A binder to this site on the ICEBs1 excisionase from Eubacteriales faced a mixed chemical problem. Leucine, methionine and phenylalanine side chains lay among charged and polar ones on helices and loops, so covering the nonpolar surface risked burying polar groups without partners. The binder was a 119-residue nanobody. Every structure and outcome described here was computed, and none was measured.

Target sequence: MRTAKETFYFVEDVMKMLGLSRSKAYSIIKQFNSEMEEQGYFTVPGRVNRRYFDSRMNFEPEPKPGRKRARTA

Starting nanobody: QVQLQESGGGLVQAGGSLRLSCAASGTIFIYLGAGWYRQAPGKQREWVAGITSRDYIRYADFVKGRFTISRDNAKNTVFLQMNSLKPEDTAVYYCNRRILGPDGVYDPWGKGTQVTVSS

A model of the two together, with the target as the first chain:
Amino acid sequence: MRTAKETFYFVEDVMKMLGLSRSKAYSIIKQFNSEMEEQGYFTVPGRVNRRYFDSRMNFEPEPKPGRKRARTA
Amino acid sequence: QVQLQESGGGLVQAGGSLRLSCAASGTIFIYLGAGWYRQAPGKQREWVAGITSRDYIRYADFVKGRFTISRDNAKNTVFLQMNSLKPEDTAVYYCNRRILGPDGVYDPWGKGTQVTVSS
């Protein structure tokens, strides 16, 4: 089973990779998670799926987000 | 709003070199990173290389060792140095930059620059 550190970047990772304040790094995480939720993917507040982040930051050819959100019906 | 302009393409012989540039025009707050992509006729666009504002760098497996991505903070410009070019590198090359503005992250695309490598 993958750990949270292997699946997500935390705010400190985003701050380091992009040279941003904590406040700005959280706002990017929130934006990317909102984008993922609009596509029906599962997100966790305060962290961002690594594959999604990498694709949005030009490190992968296409996004491969984590698990899709469970259906409510 | 933000427009990207790629330049530096052209026609070269196999084994030659080209240096591509990606500059932004319009209103920019800050940029977070950039990537180079390419698209040959009849193929899907493929990722080539990426760099962040803190010089975290990655390359696609097919180009590692021949191409180098870099940036110039003073000029807010991203480069792709292409060496040992092969005919299969023939494509339109695009940059894409992640720019942080008041409404979040923006992903502008430019028109690309043609690279043609003759045998």

Numbering ran sequentially along each chain, without an antibody scheme. A script made changes to the nanobody only, and each variant was built on and compared with the running best, initially the starting design.

T52I+Y56N+D107S was predicted to impair binding. In CDR2, Thr52 had hydrogen-bonded to the backbone of target Met17 and rested against Leu18 and Phe59, while Tyr56 covered target Lys16 and Met17. In CDR3, Asp107 had formed a salt bridge with target Arg56. The variant gave up a hydroxyl, a ring and a charge together, and could not be placed reliably.

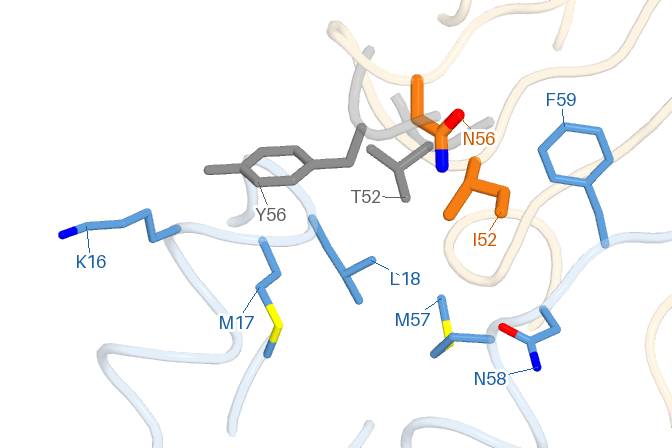
T52I+Y56N near target Lys16, Met17, Leu18 and Phe59, with old side chains gray, new ones orange and target residues blue. Each close-up shows one of several predicted models, with close polar atoms joined by dashes; the description keeps to bonds found in a majority of the models.

L32E+Y56Q also impaired predicted binding, leaving the docking uncertain. Leu32 of CDR1 had lain against target Leu18, Leu20 and Met57, a nonpolar patch probably ill suited to a carboxylate, although the Tyr56 ring was lost too.

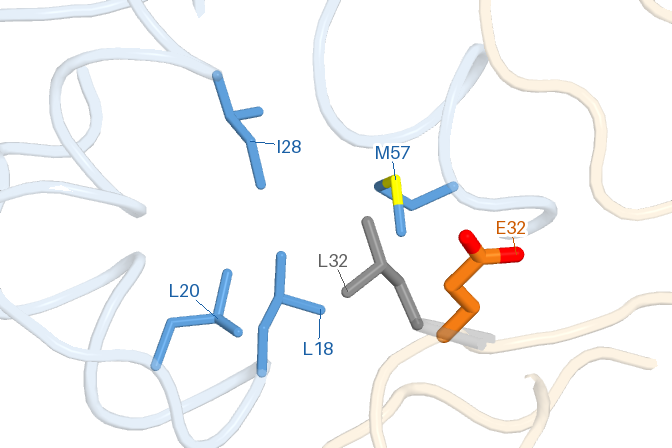
L32E overlaid on the earlier pose, near target Leu18, Leu20 and Met57.

For T52A+Y56S, the prediction was weaker binding. No dependable complex emerged, but alanine could not reproduce the Thr52 hydrogen bond to target Met17, and serine offered little surface to cover target Lys16 and Met17.

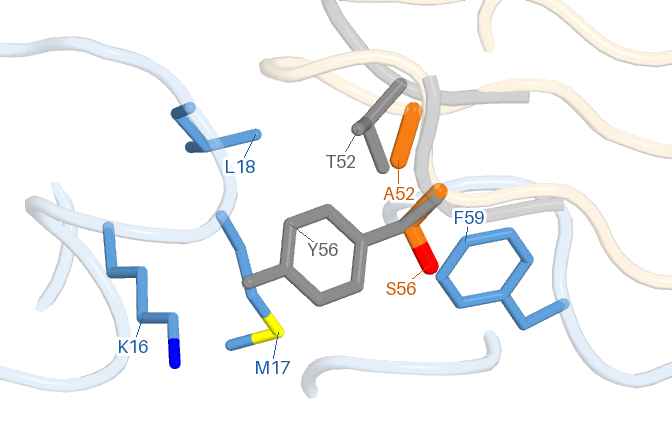
T52A+Y56S overlaid on the earlier pose, near target Lys16, Met17, Leu18 and Phe59.

I30L+G33D+R98K was predicted to impair binding and gave no trustworthy pose. In CDR1, Ile30 had only grazed target Leu20, and Gly33 had no steady partner. Arg98 of CDR3 had hydrogen-bonded to target Asn58 and the Arg56 backbone, despite lying near the positive charge of Arg56. Either altering those bonds or introducing a carboxylate could have been costly.

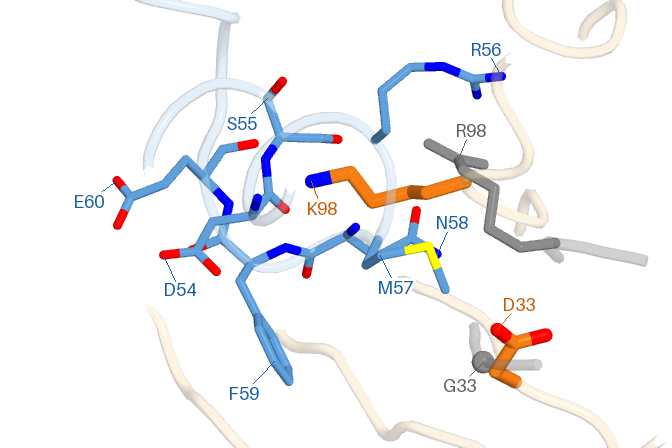
R98K+G33D overlaid on the earlier pose, near target Arg56, Met57 and Asn58.

With R58F+R98L, modelled binding was impaired and the nanobody's placement was unresolved. Arg58 of CDR2 had formed a salt bridge with target Asp54, hydrogen-bonded to Tyr9 and leaned on Phe59. Nonpolar side chains might pack at both positions, but could replace neither arginine's polar bonds.

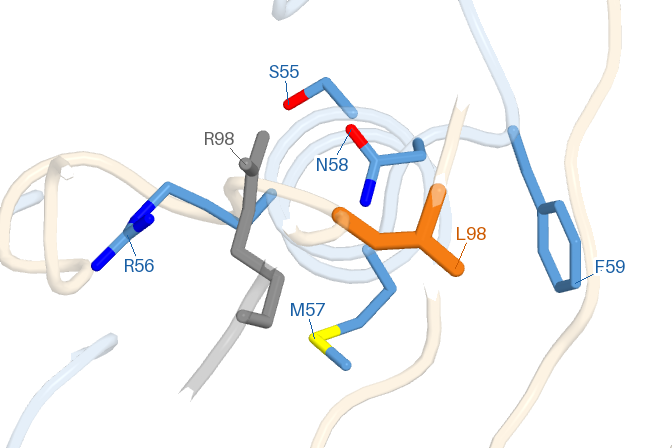
R98L overlaid on the earlier pose, near target Arg56, Met57 and Asn58.

G33S+R54G was predicted to improve binding and became the running best. Where glycine had made no steady contact, Ser33 met target Met57 and hydrogen-bonded to both the side chain and backbone of Asn58. The neighboring Ala34 also bonded to target Asn58 through its backbone. In CDR2, Gly54 traded the arginine's packing on target Met17, Leu18 and Gly19 for a backbone-to-backbone bond with Met17. The pose shifted, parting Leu32 from target Leu20 and Val105 from target Gln31. The new hydrogen bonds plausibly outweighed these losses, though neither change was tested alone.

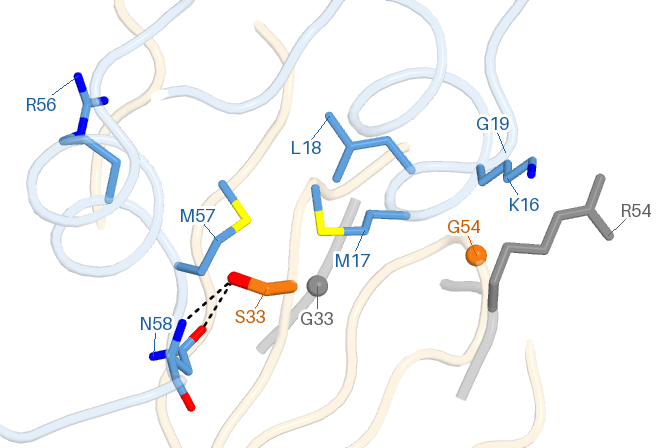
R54G+G33S near target Met17, Leu18, Met57 and Asn58.

G54S+R58L+Y106K was predicted to impair binding severely, with no credible docking. Leucine could not keep the Arg58 salt bridge to target Asp54, and serine may have restricted the backbone with which Gly54 reached target Met17. In CDR3, lysine replaced a tyrosine that had touched target Glu62; any charge attraction was evidently insufficient.

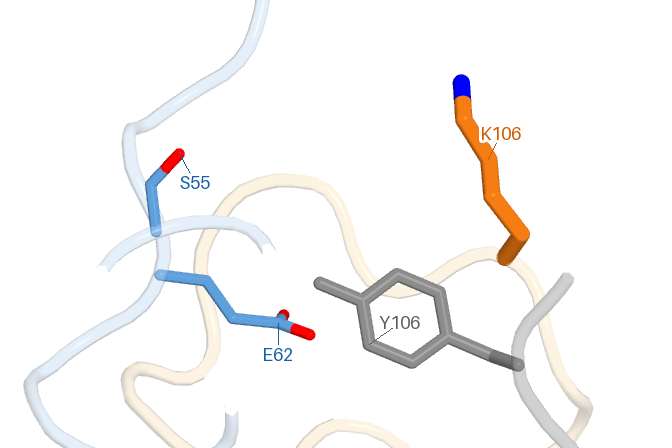
Y106K overlaid on the earlier pose, near target Ser55 and Glu62.

A large loss of predicted binding followed S33R+G35S+Y56F, and the pose was indeterminate. Ser33 had bonded to target Asn58 and Gly35 had brushed it, so larger residues may have crowded that loop. Phenylalanine retained the Tyr56 ring, but its own effect could not be separated.

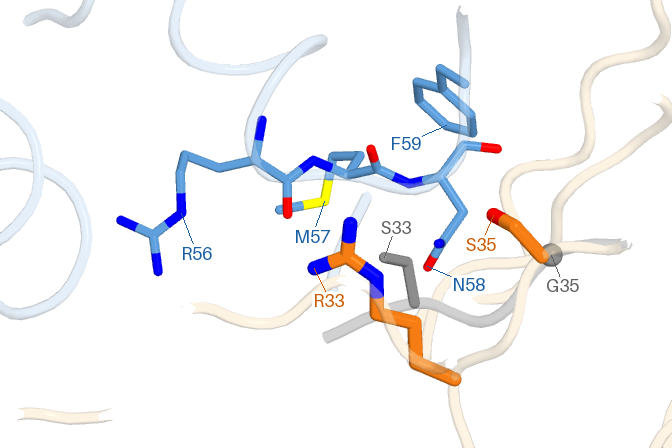
S33R+G35S overlaid on the earlier pose, near target Met57 and Asn58.

I30T+R98K improved predicted binding, and both changes were carried forward. Thr30 lightly touched target Leu20 and Lys24, where isoleucine had no steady partner. By this stage Arg98 had met only the like-charged target Arg56, whereas Lys98 lay along Arg56, Met57 and Asn58. As the pose shifted, binder Asn96 gained a hydrogen bond to target Asn58, Thr52 reached target Leu18 and Val105 reached target Phe32, while Trp47 lost its packing on Asn58. The earlier setback with R98K may therefore have reflected its companion changes or its background.

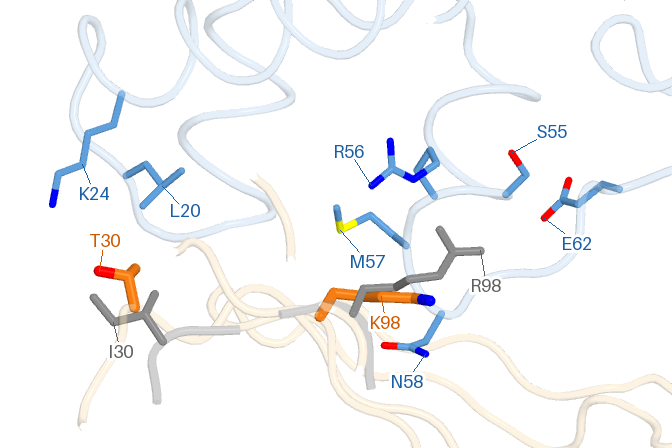
R98K+I30T near target Leu20, Lys24, Arg56, Met57 and Asn58.

S53M+R58I+V105S was predicted to impair binding greatly, and no reliable arrangement was found. Ser53 had sat against target Leu18, perhaps with little room for methionine. The other changes removed the charge facing target Asp54 and the nonpolar CDR3 side chain resting on target Phe32.

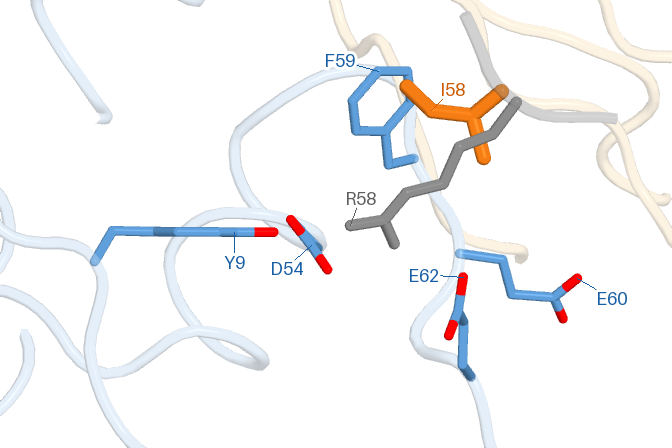
R58I overlaid on the earlier pose, near target Tyr9, Asp54 and Phe59.

Under T52L+L100S, computed binding was sharply impaired. The nanobody docked differently: Leu52 lay against target Ile28, Gln31 and Phe32, while Ser100 made a backbone bond to target Asn58. The Thr52 bond to target Met17 and the Leu100 packing on target Ile28 were both gone, suggesting that they had helped to orient the binder.

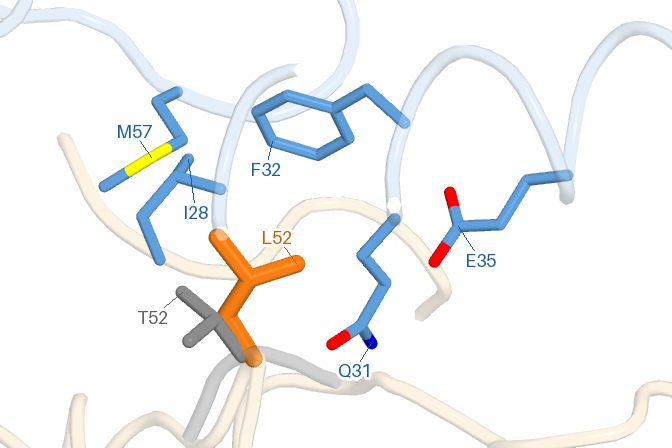
T52L near target Ile28, Gln31 and Phe32, with the old binder laid onto the new pose.

N96L+G104A+V105L, all in CDR3, was predicted to impair binding markedly. Leu96 touched target Asn58 without the asparagine's hydrogen bond, and Ser33 and Ala34 also lost bonds to that residue, although Ser33 gained one to the target Met57 backbone. Ala104 lost a faint contact with target Gln31, and Leu105 still met target Phe32. Depriving Asn58 of polar partners was the likeliest cost.

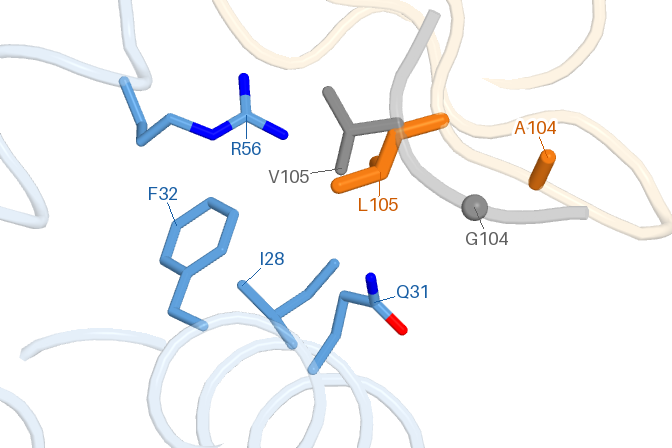
V105L+G104A near target Ile28, Gln31, Phe32 and Arg56.

F29S+K98R+D107S left predicted binding essentially unchanged and was not retained. Positions 29 and 107 had no steady target contact before or after. Arg98 kept the lysine's packing and added hydrogen bonds to the backbones of target Arg56 and Met57, while Thr52 lost touch with target Leu18. Either long basic residue thus seemed acceptable at position 98.

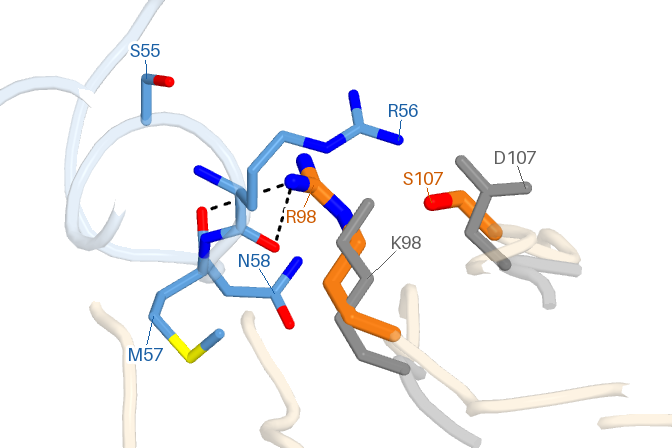
K98R+D107S near target Arg56, Met57 and Asn58.

S33Q+I57T was expected to impair binding heavily, with no well-defined complex. Ile57 of CDR2 had only skimmed target Phe59, so suspicion fell mainly on glutamine, which may have been too long to reproduce the Ser33 bond to target Asn58.

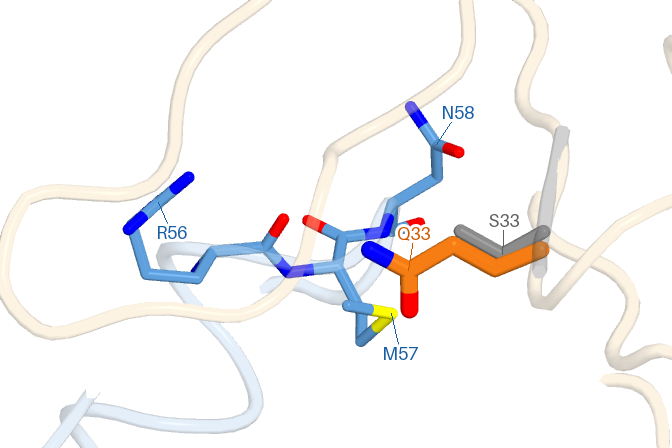
S33Q overlaid on the earlier pose, near target Arg56, Met57 and Asn58.

Y56I+N96V caused a steep fall in predicted binding and left the pose in doubt. Tyr56 had spanned target Lys16, Met17 and Phe59, a spread that isoleucine might not cover, and valine could not supply the Asn96 hydrogen bond to target Asn58.

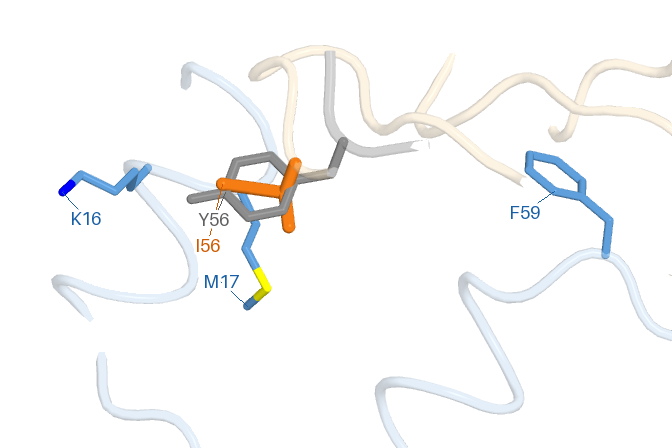
Y56I near target Lys16, Met17 and Phe59.

L32S+Y56D was likewise predicted to impair binding severely. No convincing pose remained, perhaps because small polar residues now faced both the target's Leu18, Leu20 and Met57 patch and the surface that Tyr56 had covered.

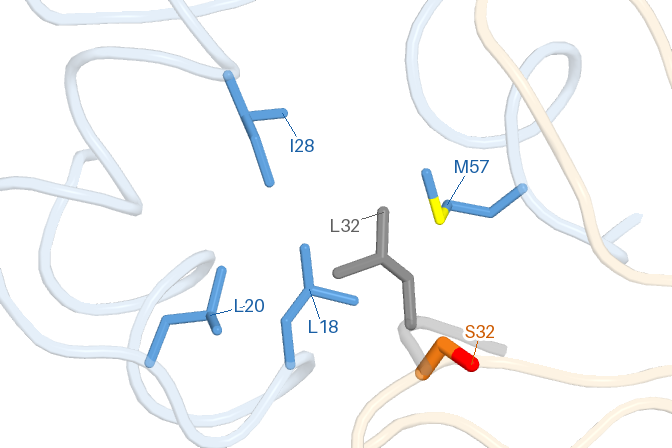
L32S overlaid on the earlier pose, near target Leu18, Leu20 and Met57.

With S53D+K98V, modelled binding was much impaired and docking was ambiguous. Aspartate put a charge where Ser53 had met target Leu18, and valine probably lacked the reach of Lys98 along target Arg56, Met57 and Asn58.

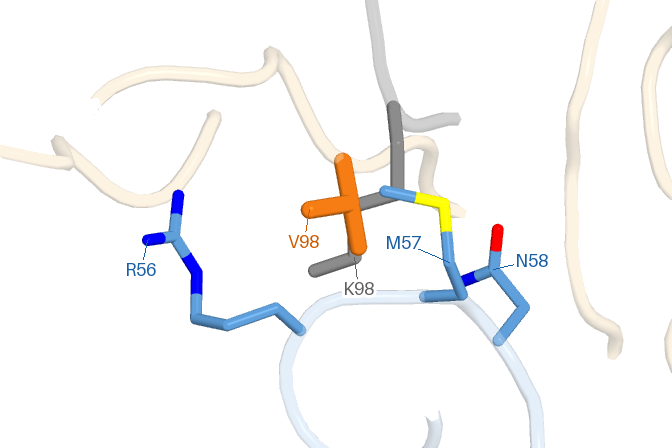
K98V overlaid on the earlier pose, near target Arg56, Met57 and Asn58.

L32I+A34R was predicted to impair binding. Ile32 kept target Leu18 and Met57 but lost Leu20. Arg34 preserved the backbone bond to target Asn58 without adding a contact, and Trp47 regained its packing there. These modest differences did not clearly explain the outcome.

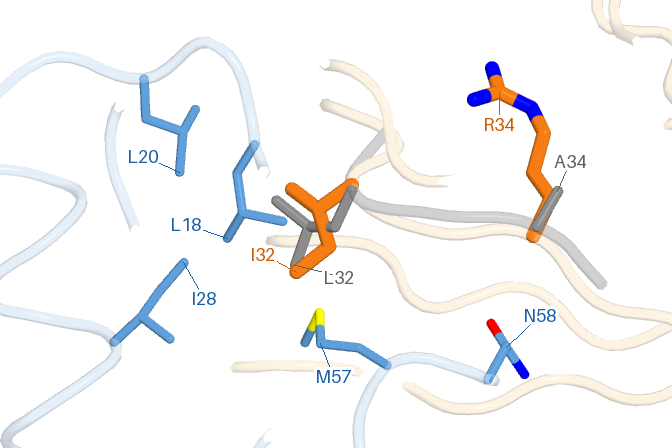
L32I+A34R near target Leu18, Leu20, Met57 and Asn58.

I28T+D55G+I99Y was predicted to improve binding and became the running best. Positions 28 in CDR1 and 99 in CDR3 had no steady target contact before or after, and Gly55 in CDR2 only grazed target Met17, as aspartate had. In the shifted pose, Leu100 gained target Gln31 and Val105 gained target Arg56, while Thr52 lost target Leu18 and Arg58 lost its bond to target Tyr9. The benefit was presumably indirect, perhaps through loop shape.

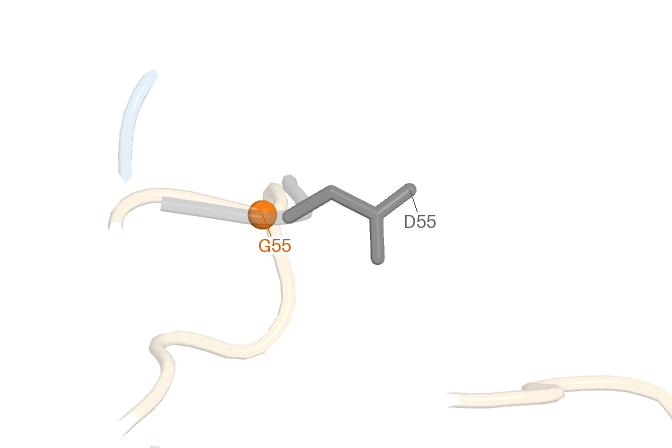
D55G, with no target residue close enough to be drawn.

This variant was the best overall, carrying I28T+I30T+G33S+R54G+D55G+R98K+I99Y. Its predicted binding was far better than that of the starting design, although its interface was modelled with only moderate confidence.

Final nanobody: QVQLQESGGGLVQAGGSLRLSCAASGTTFTYLSAGWYRQAPGKQREWVAGITSGGYIRYADFVKGRFTISRDNAKNTVFLQMNSLKPEDTAVYYCNRKYLGPDGVYDPWGKGTQVTVSS

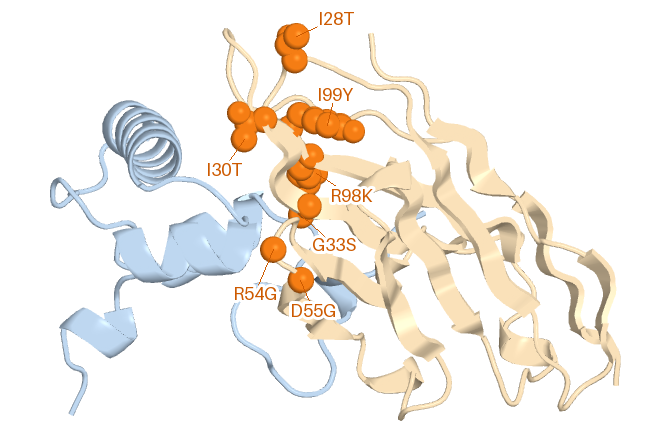
The final complex, with the target pale blue, the binder pale orange and side chains differing from the start as orange spheres.

The predictions favored surrounding target Asn58 with hydrogen-bonding partners: a small hydroxyl at binder position 33, Asn96, the Ala34 backbone and the framework residues Tyr37 and Trp47. The backbone of target Met17 and Leu18 was best served by the compact Thr52, Ser53 and Gly54, with Tyr56 covering target Lys16 and Met17. Arginine was favored at binder position 58, opposite target Asp54, and lysine or arginine at 98, along target Arg56 to Asn58. Nonpolar residues completed the interface, with Leu32 on target Met57, Leu100 on target Ile28 and Val105 on target Phe32.

Because changes always came in groups, these preferences remained inferences. The predictions argued against bulk or charge at binder position 33, nonpolar replacements at 52, 58, 96 and 98, polar residues at 32, and giving up Tyr56.